Side-chain swaps in a nanobody against a C-type lysozyme inhibitor domain

The target, from a C-type lysozyme inhibitor domain-containing protein of Methylopila, has the sequence: MRRFAKGLVALAAVAGSGCAADVRPSLSPSAELADPVRYACNDGSFLSVRFQGDAADVTMVDGEKARLSRLRATSGVRYAADGYDLWSQGDTATWTAKGSPATACLAT

The starting binder, a nanobody, has the sequence: QVQLVESGGGSVQPGGSLRLSCVVSGYISSDAFMGWFRQVPGKGLEWVSGIKRNEGKAYYADSVKGRFTISQDNAKNTVYLQMNSLKPEDTAMYYCAALGLDPGTGIPTVYWGKGTQVTVSS

Predicted structure:
């Protein structure tokens, strides 16, 4: 079986963000240089998620936007705010929207 | 165990049509999402189309809307992708996938097929 393990999930970028303060002025890469990850979810919804280390900017199919804050998780990377929860695990994620049942999502 | 087997790929001229099939063996929950993805060598995976098994509701990427139609036959555990008005940029390896939540963990489970090649050239 062939696996596509190299999605643009921001897992690798998270470890380096915000850990050290640089006292010299420098050009820092914008968090918005990372391309969004697109997800197709099994409730028929679609997400565009821009991972920014301690935050994730989620754009939903209806144009609604939410900024989620990083949580501690036992595995993967997890973000939540305002009843939204995104729990990313490699190429997959669990998405919960404001009291709706959790859905399974796949990055493309 | 779950297996997905694609078929129906091949070579066609621009403007031509192909019908892909994805036969599922083994158990997949009734709320699973079945989808088609494609990949050009050296490029990332692109989602193409999907269908929600229990509702039959179909979804499409903008690049294929109006040209591709996804459907299913649950009695045969098969999902189809009818591809019309094919363009050279549709050339890719096409993969079938099944996506659902593990009820015990809440973590998604994904099953992939081996892929079927579609080539559109004159």
């Amino acid at each position: 079986m062939r696996r596509f393990a190299k999605g643009l999930v921001a897992l690798a970028a998270v470890a380096g963000s915000g850990c050290a303060a640089d006292v010299r002025p420098s050009l820092s890469p914008s968090a918005e240089l990372a391309d969004p990850v697109r997800y197709a979810c099994n409730d028929g919804s679609f997400l565009s998620v821009r991972f920014q280390g301690d935050a994730a900017d989620v754009t939903m199919v209806d144009g609604e936007k939410a900024r989620l804050s990083r949580l501690r998780a036992t595995s993967g990377v997890r973000y939540a705010a305002d009843g939204y929860d995104l729990w990313s695990q490699g190429d997959t994620a669990t998405w919960t929207a404001k009291g709706s049942p959790a859905t399974a999502c796949l990055a493309t | 165990q779950v297996q997905l087997v694609e078929s129906g790929g091949g070579s066609v001229q621009p403007g031509g049509s192909l019908r892909l099939s994805c036969v599922v063996s083994g158990y997949i929950s009734s709320d699973a999402f079945m989808g088609w993805f494609r990949q050009v060598p050296g490029k990332g995976l692109e989602w193409v189309s999907g269908i929600k098994r229990n509702e039959g509701k179909a979804y499409y990427a903008d690049s294929v809307k109006g040209r591709f139609t996804i459907s299913q036959d649950n009695a045969k555990n098969t999902v189809y992708l009818q591809m019309n008005s094919l363009k050279p940029e549709d050339t890719a390896m096409y993969y079938c996938a099944a996506l659902g939540l593990d009820p015990g963990t809440g973590i998604p489970t994904v099953y992939w097929g081996k892929g079927t090649q579609v080539t559109v050239s004159s």

The site lies mainly on the target's strands, taking in Ala40 to Phe46, Trp87 to Thr94, and Ala102 to Thr108, with adjoining loops. Numbering is sequential along each chain and follows no antibody scheme. All structures here are modeled, so every binding effect is a prediction, not a measurement. Each mutant is compared with the parent sequence, the best design so far, which at the outset cannot be placed reliably on the target.

The swap V110W, in CDR3, is predicted to be harmful. Neither valine nor the larger tryptophan yields a dependable complex, so contacts cannot explain the difference, and Val110 stays.

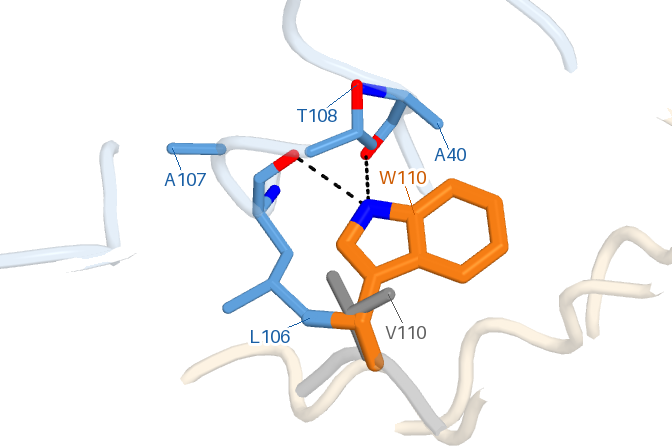
V110W near target Ala40, Leu106 and Thr108, with the old binder overlaid on the new pose and the old side chain gray, the new orange and the target blue. Only one of the repeated predictions is pictured each time, with dashes for its possible hydrogen bonds; a bond that most other predictions lack is treated as absent in the text.

G100E, also in CDR3, is computed to be favorable and enters the parent sequence. The binder now finds a position on the target, although Glu100 makes no lasting contact. Replacing a flexible glycine may help indirectly by restricting the loop.

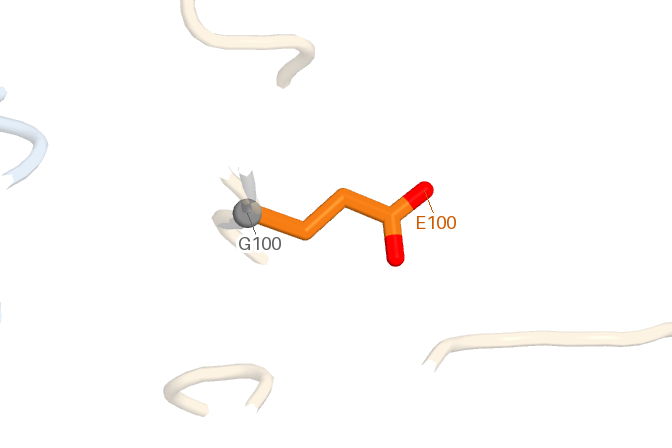
G100E, with the old binder overlaid on the new pose and no target residue close enough to draw.

Together, the CDR3 swaps E100Y and P108A are predicted to stabilize the complex greatly, and both are kept. Tyr100 only grazes target Asn42 and Ala104. Ala108 rests on target Thr92, Ala93 and Ala104, as proline did, but adds backbone hydrogen bonds to Thr92 and Thr94. Alanine has the backbone NH that proline lacks, which plausibly helps it pair with this strand, though neither swap is tested alone.

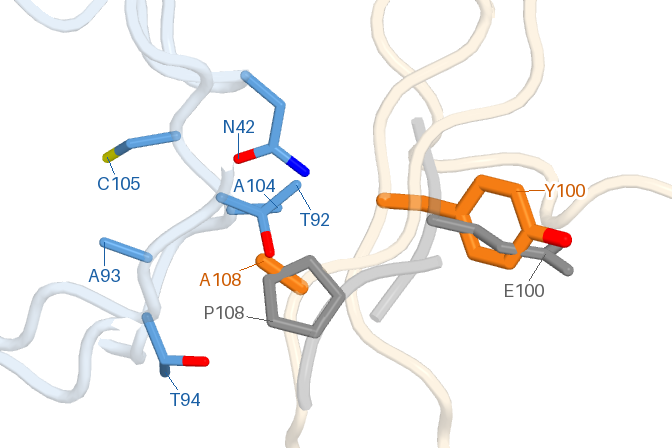
P108A and E100Y with target Asn42, Thr92, Ala93, Thr94 and Ala104.

The Y100R mutant is a poorer predicted binder, so tyrosine remains. Arginine brushes the same target residues, Asn42 and Ala104. Binder Phe33 and Leu99 even gain backbone hydrogen bonds to Asn42, and binder Tyr59 reaches target Phe46. These contacts do not account for the decline.

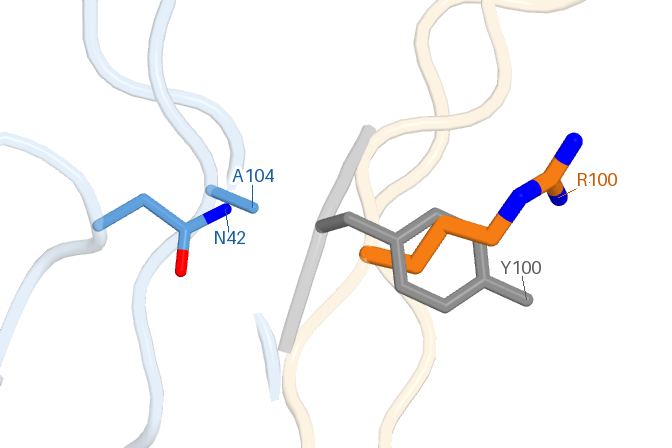
Y100R beside target Asn42 and Ala104.

Combining K52R in CDR2 with L99R, L101F and I107F in CDR3 is predicted to be strongly deleterious, and the mutant has no reliable placement. In the parent sequence, Lys52 only skims target Asn42 and Asp43, but the other positions are well engaged. Leu99 lies on target Asn42 and Ala104 to Leu106, Leu101 on Thr94 and Ala102 to Ala104, and Ile107 on Trp87 and Gln89. Added charge and bulk may spoil these fits, but no single swap can be blamed.

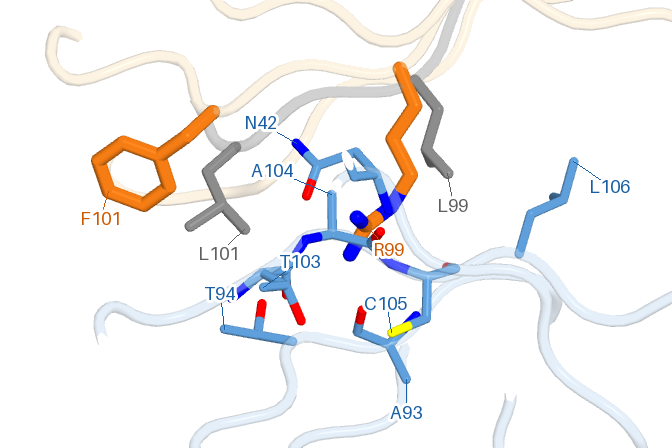
L99R and L101F overlaid on the earlier pose, near target Asn42, Thr94 and Thr103 to Leu106.

F33S in CDR1 with G106T in CDR3 is predicted to be neutral and is not adopted. Ser33 hydrogen-bonds to target Asn42, where phenylalanine packed, while binder Thr106 preserves the backbone bond to target Thr94. The binder shifts, its Leu99 gaining a backbone bond to Asn42 and its Trp47 leaving target Ala40. Gains and losses may roughly cancel.

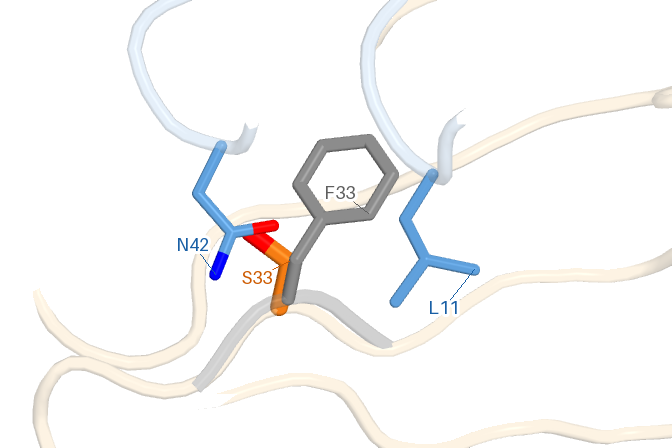
F33S with target Leu11 and Asn42, the old binder overlaid on the new pose.

F33V with A108Y is computed to be highly unfavorable and is discarded. No convincing complex forms. Valine shortens the binder side chain that met target Asn42, while tyrosine puts a large ring where alanine sat close against target Thr92 to Thr94. Crowding there is a reasonable but unproven explanation.

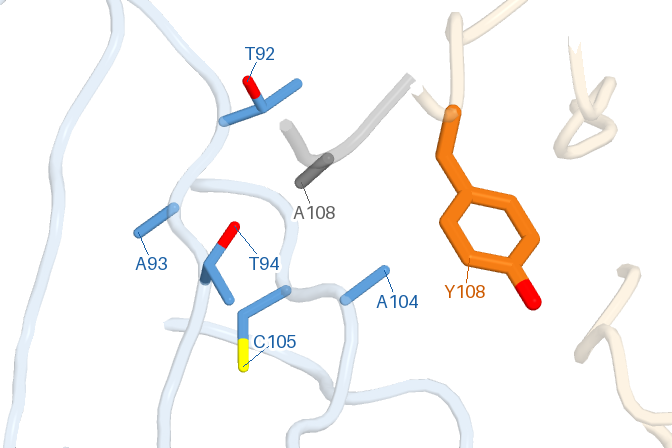
A108Y overlaid on the earlier pose, with target Thr92 to Thr94, Ala104 and Cys105.

A mutant carrying F33Y and M34I in CDR1 and N54G and E55D in CDR2 is a better predicted binder, and it becomes the parent sequence. Tyr33 leans on target Asn42 as phenylalanine did, and the other swapped positions have no persistent target contact before or after. The gain might reflect loop shape, but the contacts neither explain it nor single out a swap.

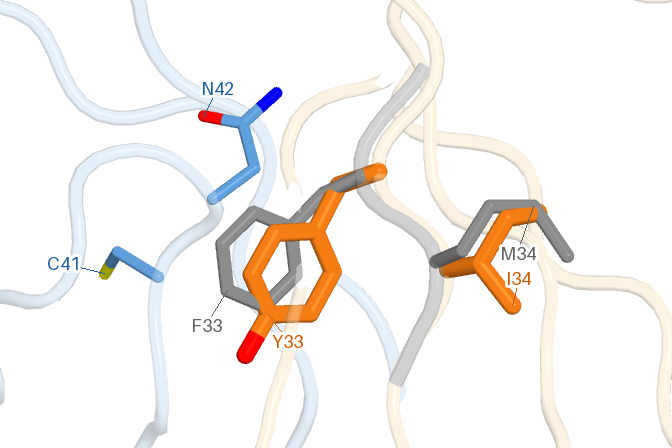
F33Y and M34I near target Cys41 and Asn42, the old binder overlaid on the new pose.

Y59D in CDR2 with L99P is predicted to be harmless, though no improvement, and the parent sequence stands. Asp59 trades tyrosine's packing on target Asp43 and Gly44 for a salt bridge to target Arg38. Pro99, compact and nonpolar, still covers target Ala104 to Leu106 and adds a backbone bond to Asn42. As the binder moves, its Tyr33 gains packing on target Ala40 and a backbone bond to Asn42, its Phe37 exchanges target Thr108 for Phe4, and its Trp47 loses Ala40 and Phe46.

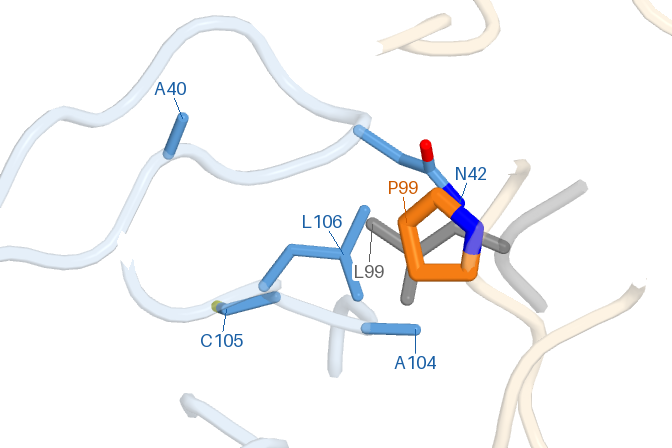
L99P with target Ala40, Asn42 and Ala104 to Leu106.

The set Y33R, L99Q, Y100S and L101F is predicted to destabilize the complex severely and is dropped. The binder's position becomes uncertain. Losing the ring on target Asn42, making position 99 polar over target Leu106, or enlarging position 101 against target Ala102 to Ala104 could each contribute.

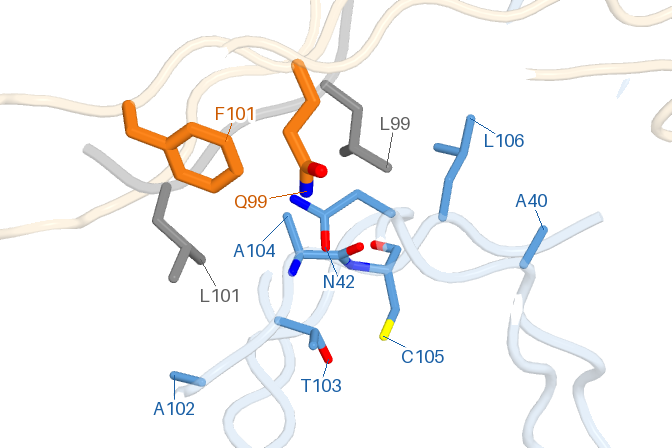
L99Q and L101F overlaid on the earlier pose, near target Asn42 and Ala102 to Leu106.

For I28V, in CDR1, the prediction is neutral, and isoleucine is retained. Neither side chain engages the target steadily, so removing a methyl group probably matters little.

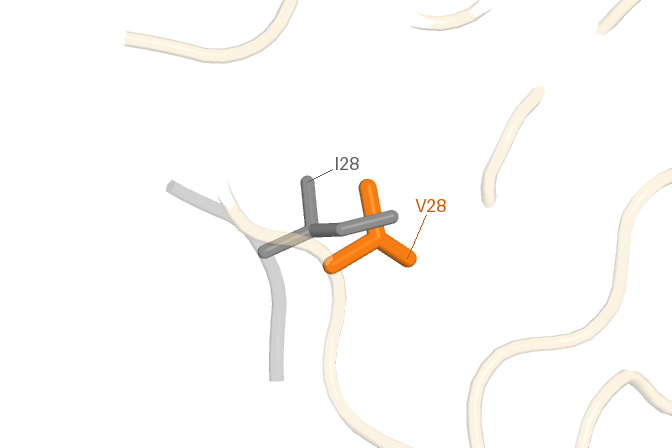
I28V, with no target residue close enough to draw.

L99Y alone gives a much poorer predicted binder and is rejected. Tyrosine still touches target Ala104 and Leu106 and reaches Asn42, but loses Cys105. Because this swap is isolated, it is the clearest evidence about position 99, suggesting that this patch suits a compact aliphatic side chain better than a long aromatic one.

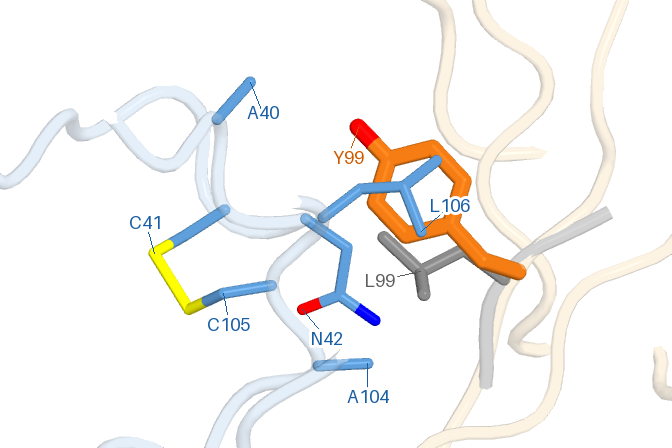
L99Y with target Ala40 to Asn42 and Ala104 to Leu106.

Making Y33D, L99F, Y100M and G106R together is predicted to be very harmful, and none is kept. The model offers no trustworthy arrangement. Phe99 may repeat tyrosine's poor fit, while the binder also gains a charge beside target Asn42 and a long arginine where glycine bonded to target Thr94.

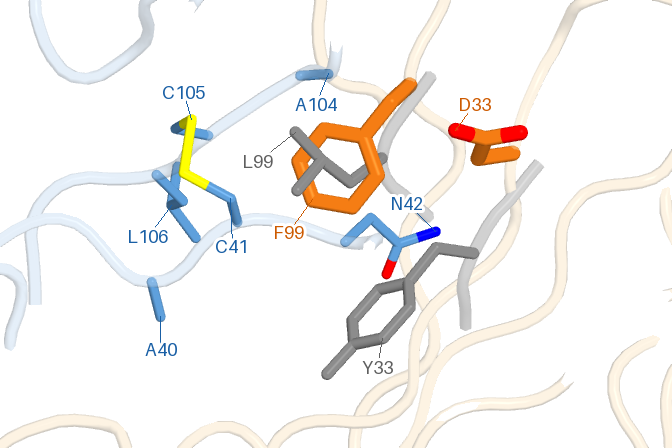
L99F and Y33D near target Ala40 to Asn42 and Ala104 to Leu106.

The combination Y33S, L99I, G106S and A108T is computed to be unfavorable and is set aside. Ser33 and the backbone of Ile99 hydrogen-bond to target Asn42, and Ser106 keeps the backbone bond to target Thr94. The binder's new Thr108 adds hydrogen bonds to target Ala93 and Thr94 but loses the backbone bond to Thr92. Ile99 holds target Leu106 while giving up Ala104 and Cys105, and binder Phe37 leaves the target's Thr108. The new polar contacts apparently do not repay these losses.

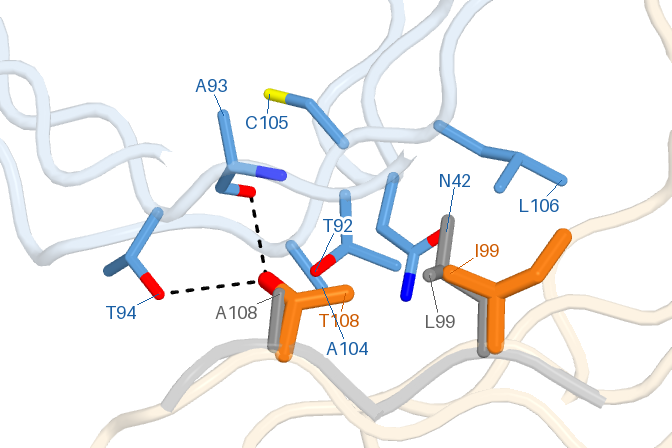
A108T and L99I with target Asn42, Thr92 to Thr94 and Ala104 to Leu106.

Y33N, L99D, Y100E and I107N are jointly predicted to be highly deleterious, leaving the parent sequence unchanged. The mutant cannot be positioned with confidence. Polar or acidic groups replace side chains that lay on the target, notably on Leu106 and Trp87, and stripping water from such groups is likely costly.

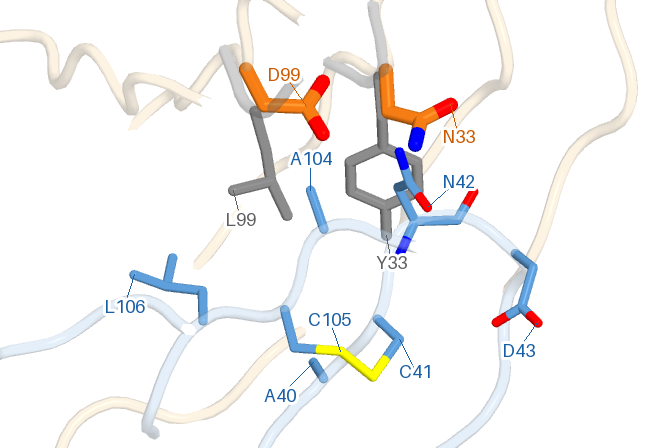
L99D and Y33N overlaid on the earlier pose, near target Asn42, Asp43 and Ala104 to Leu106.

The CDR3 pair T105I and I107P is predicted to destabilize the complex markedly and is not carried forward. Binder position 105 exchanges a glancing contact with target Trp87 for one with Thr74, and Pro107 still meets target Trp87 and Gln89. The binder shifts, however, separating its Ala108 from target Ala93 and its Phe37 from target Thr108. Proline may distort the backbone next to the strand pairing, although T105I could share responsibility.

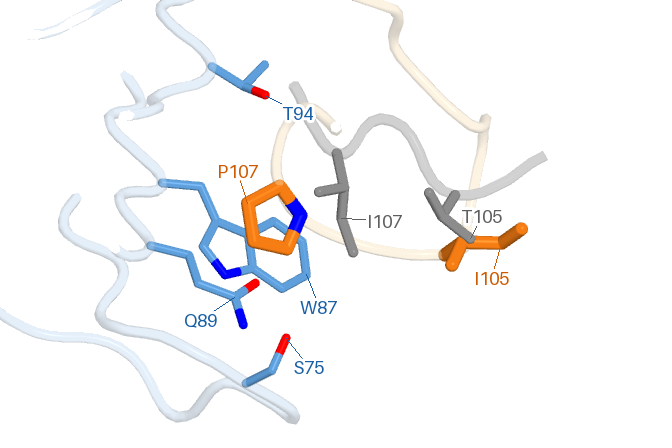
I107P and T105I with target Ser75, Trp87, Gln89 and Thr94.

With Y33F, K52N, G54D and T109S, the mutant is a far poorer predicted binder and is also discarded. Phe33 keeps the packing on target Asn42, Asn52 loses lysine's faint contact with it, Asp54 stays clear of the target, and Ser109 in CDR3 just reaches target Thr92. Such small contact changes leave the large decline unexplained.

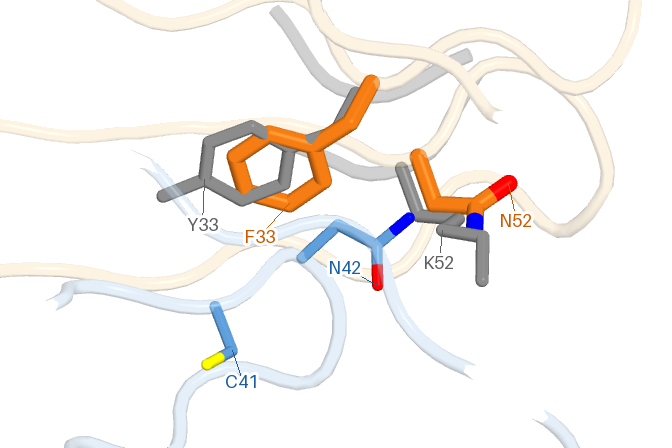
Y33F and K52N beside target Cys41 and Asn42.

Introducing Y59T, L101K, I107N and A108V is computed to be strongly unfavorable, and no credible complex results. Thr59 removes the ring that lay on target Asp43 and Gly44, Lys101 and Asn107 bring polar groups to packed positions, and Val108 adds branching against the target's Thr92 to Thr94 strand. Their separate effects cannot be resolved.

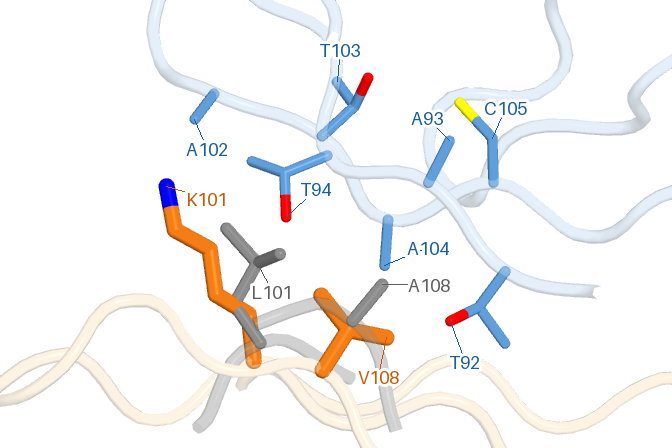
A108V and L101K overlaid on the earlier pose, near target Thr92 to Thr94 and Ala102 to Cys105.

The best design overall carries F33Y, M34I, N54G, E55D, G100Y and P108A. It is a far better predicted binder than the start, although its modeled interface is only moderately certain. Its sequence is: QVQLVESGGGSVQPGGSLRLSCVVSGYISSDAYIGWFRQVPGKGLEWVSGIKRGDGKAYYADSVKGRFTISQDNAKNTVYLQMNSLKPEDTAMYYCAALYLDPGTGIATVYWGKGTQVTVSS

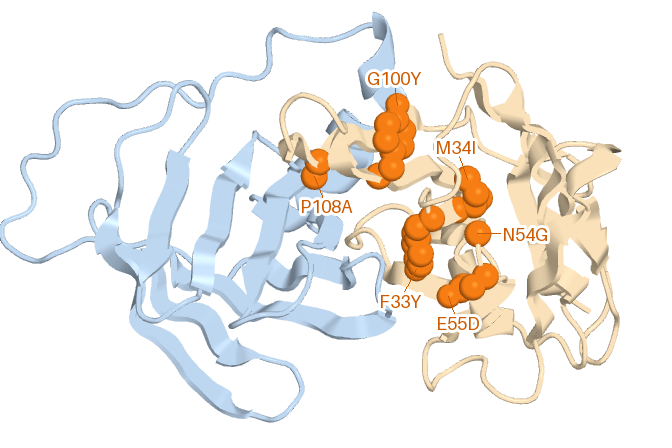
The final complex, with the target pale blue, the binder pale orange and side chains differing from the start as orange spheres.

The predictions favor a binder whose CDR3 lies along the target's strands. Binder Gly106 and Ala108 bond through their backbones to target Thr94, and Ala108 also to Thr92, so position 108 appears to need a small residue with a free NH. Aliphatic side chains are favored around them: Leu99 on target Ala104 to Leu106, Leu101 on Thr94 and Ala102 to Ala104, Ile107 on Trp87 and Gln89, and Val110 on Thr92 and Leu106. Binder aromatics complete the interface, with framework Phe37 and Trp112 on target Leu106, framework Trp47 on Ala40 and Phe46, Tyr33 on Asn42, and Tyr59 on Asp43 and Gly44. Tyrosine is preferred to arginine at binder position 100 despite little contact.

The predictions argue most directly against tyrosine at binder position 99. On weaker evidence from combined swaps, they also disfavor bulk at 108 and polar or aromatic replacements at 99, 101 and 107. Extra hydrogen bonds to target Asn42 bring no predicted gain in these mutants, so the nonpolar fit and backbone pairing are the features to preserve.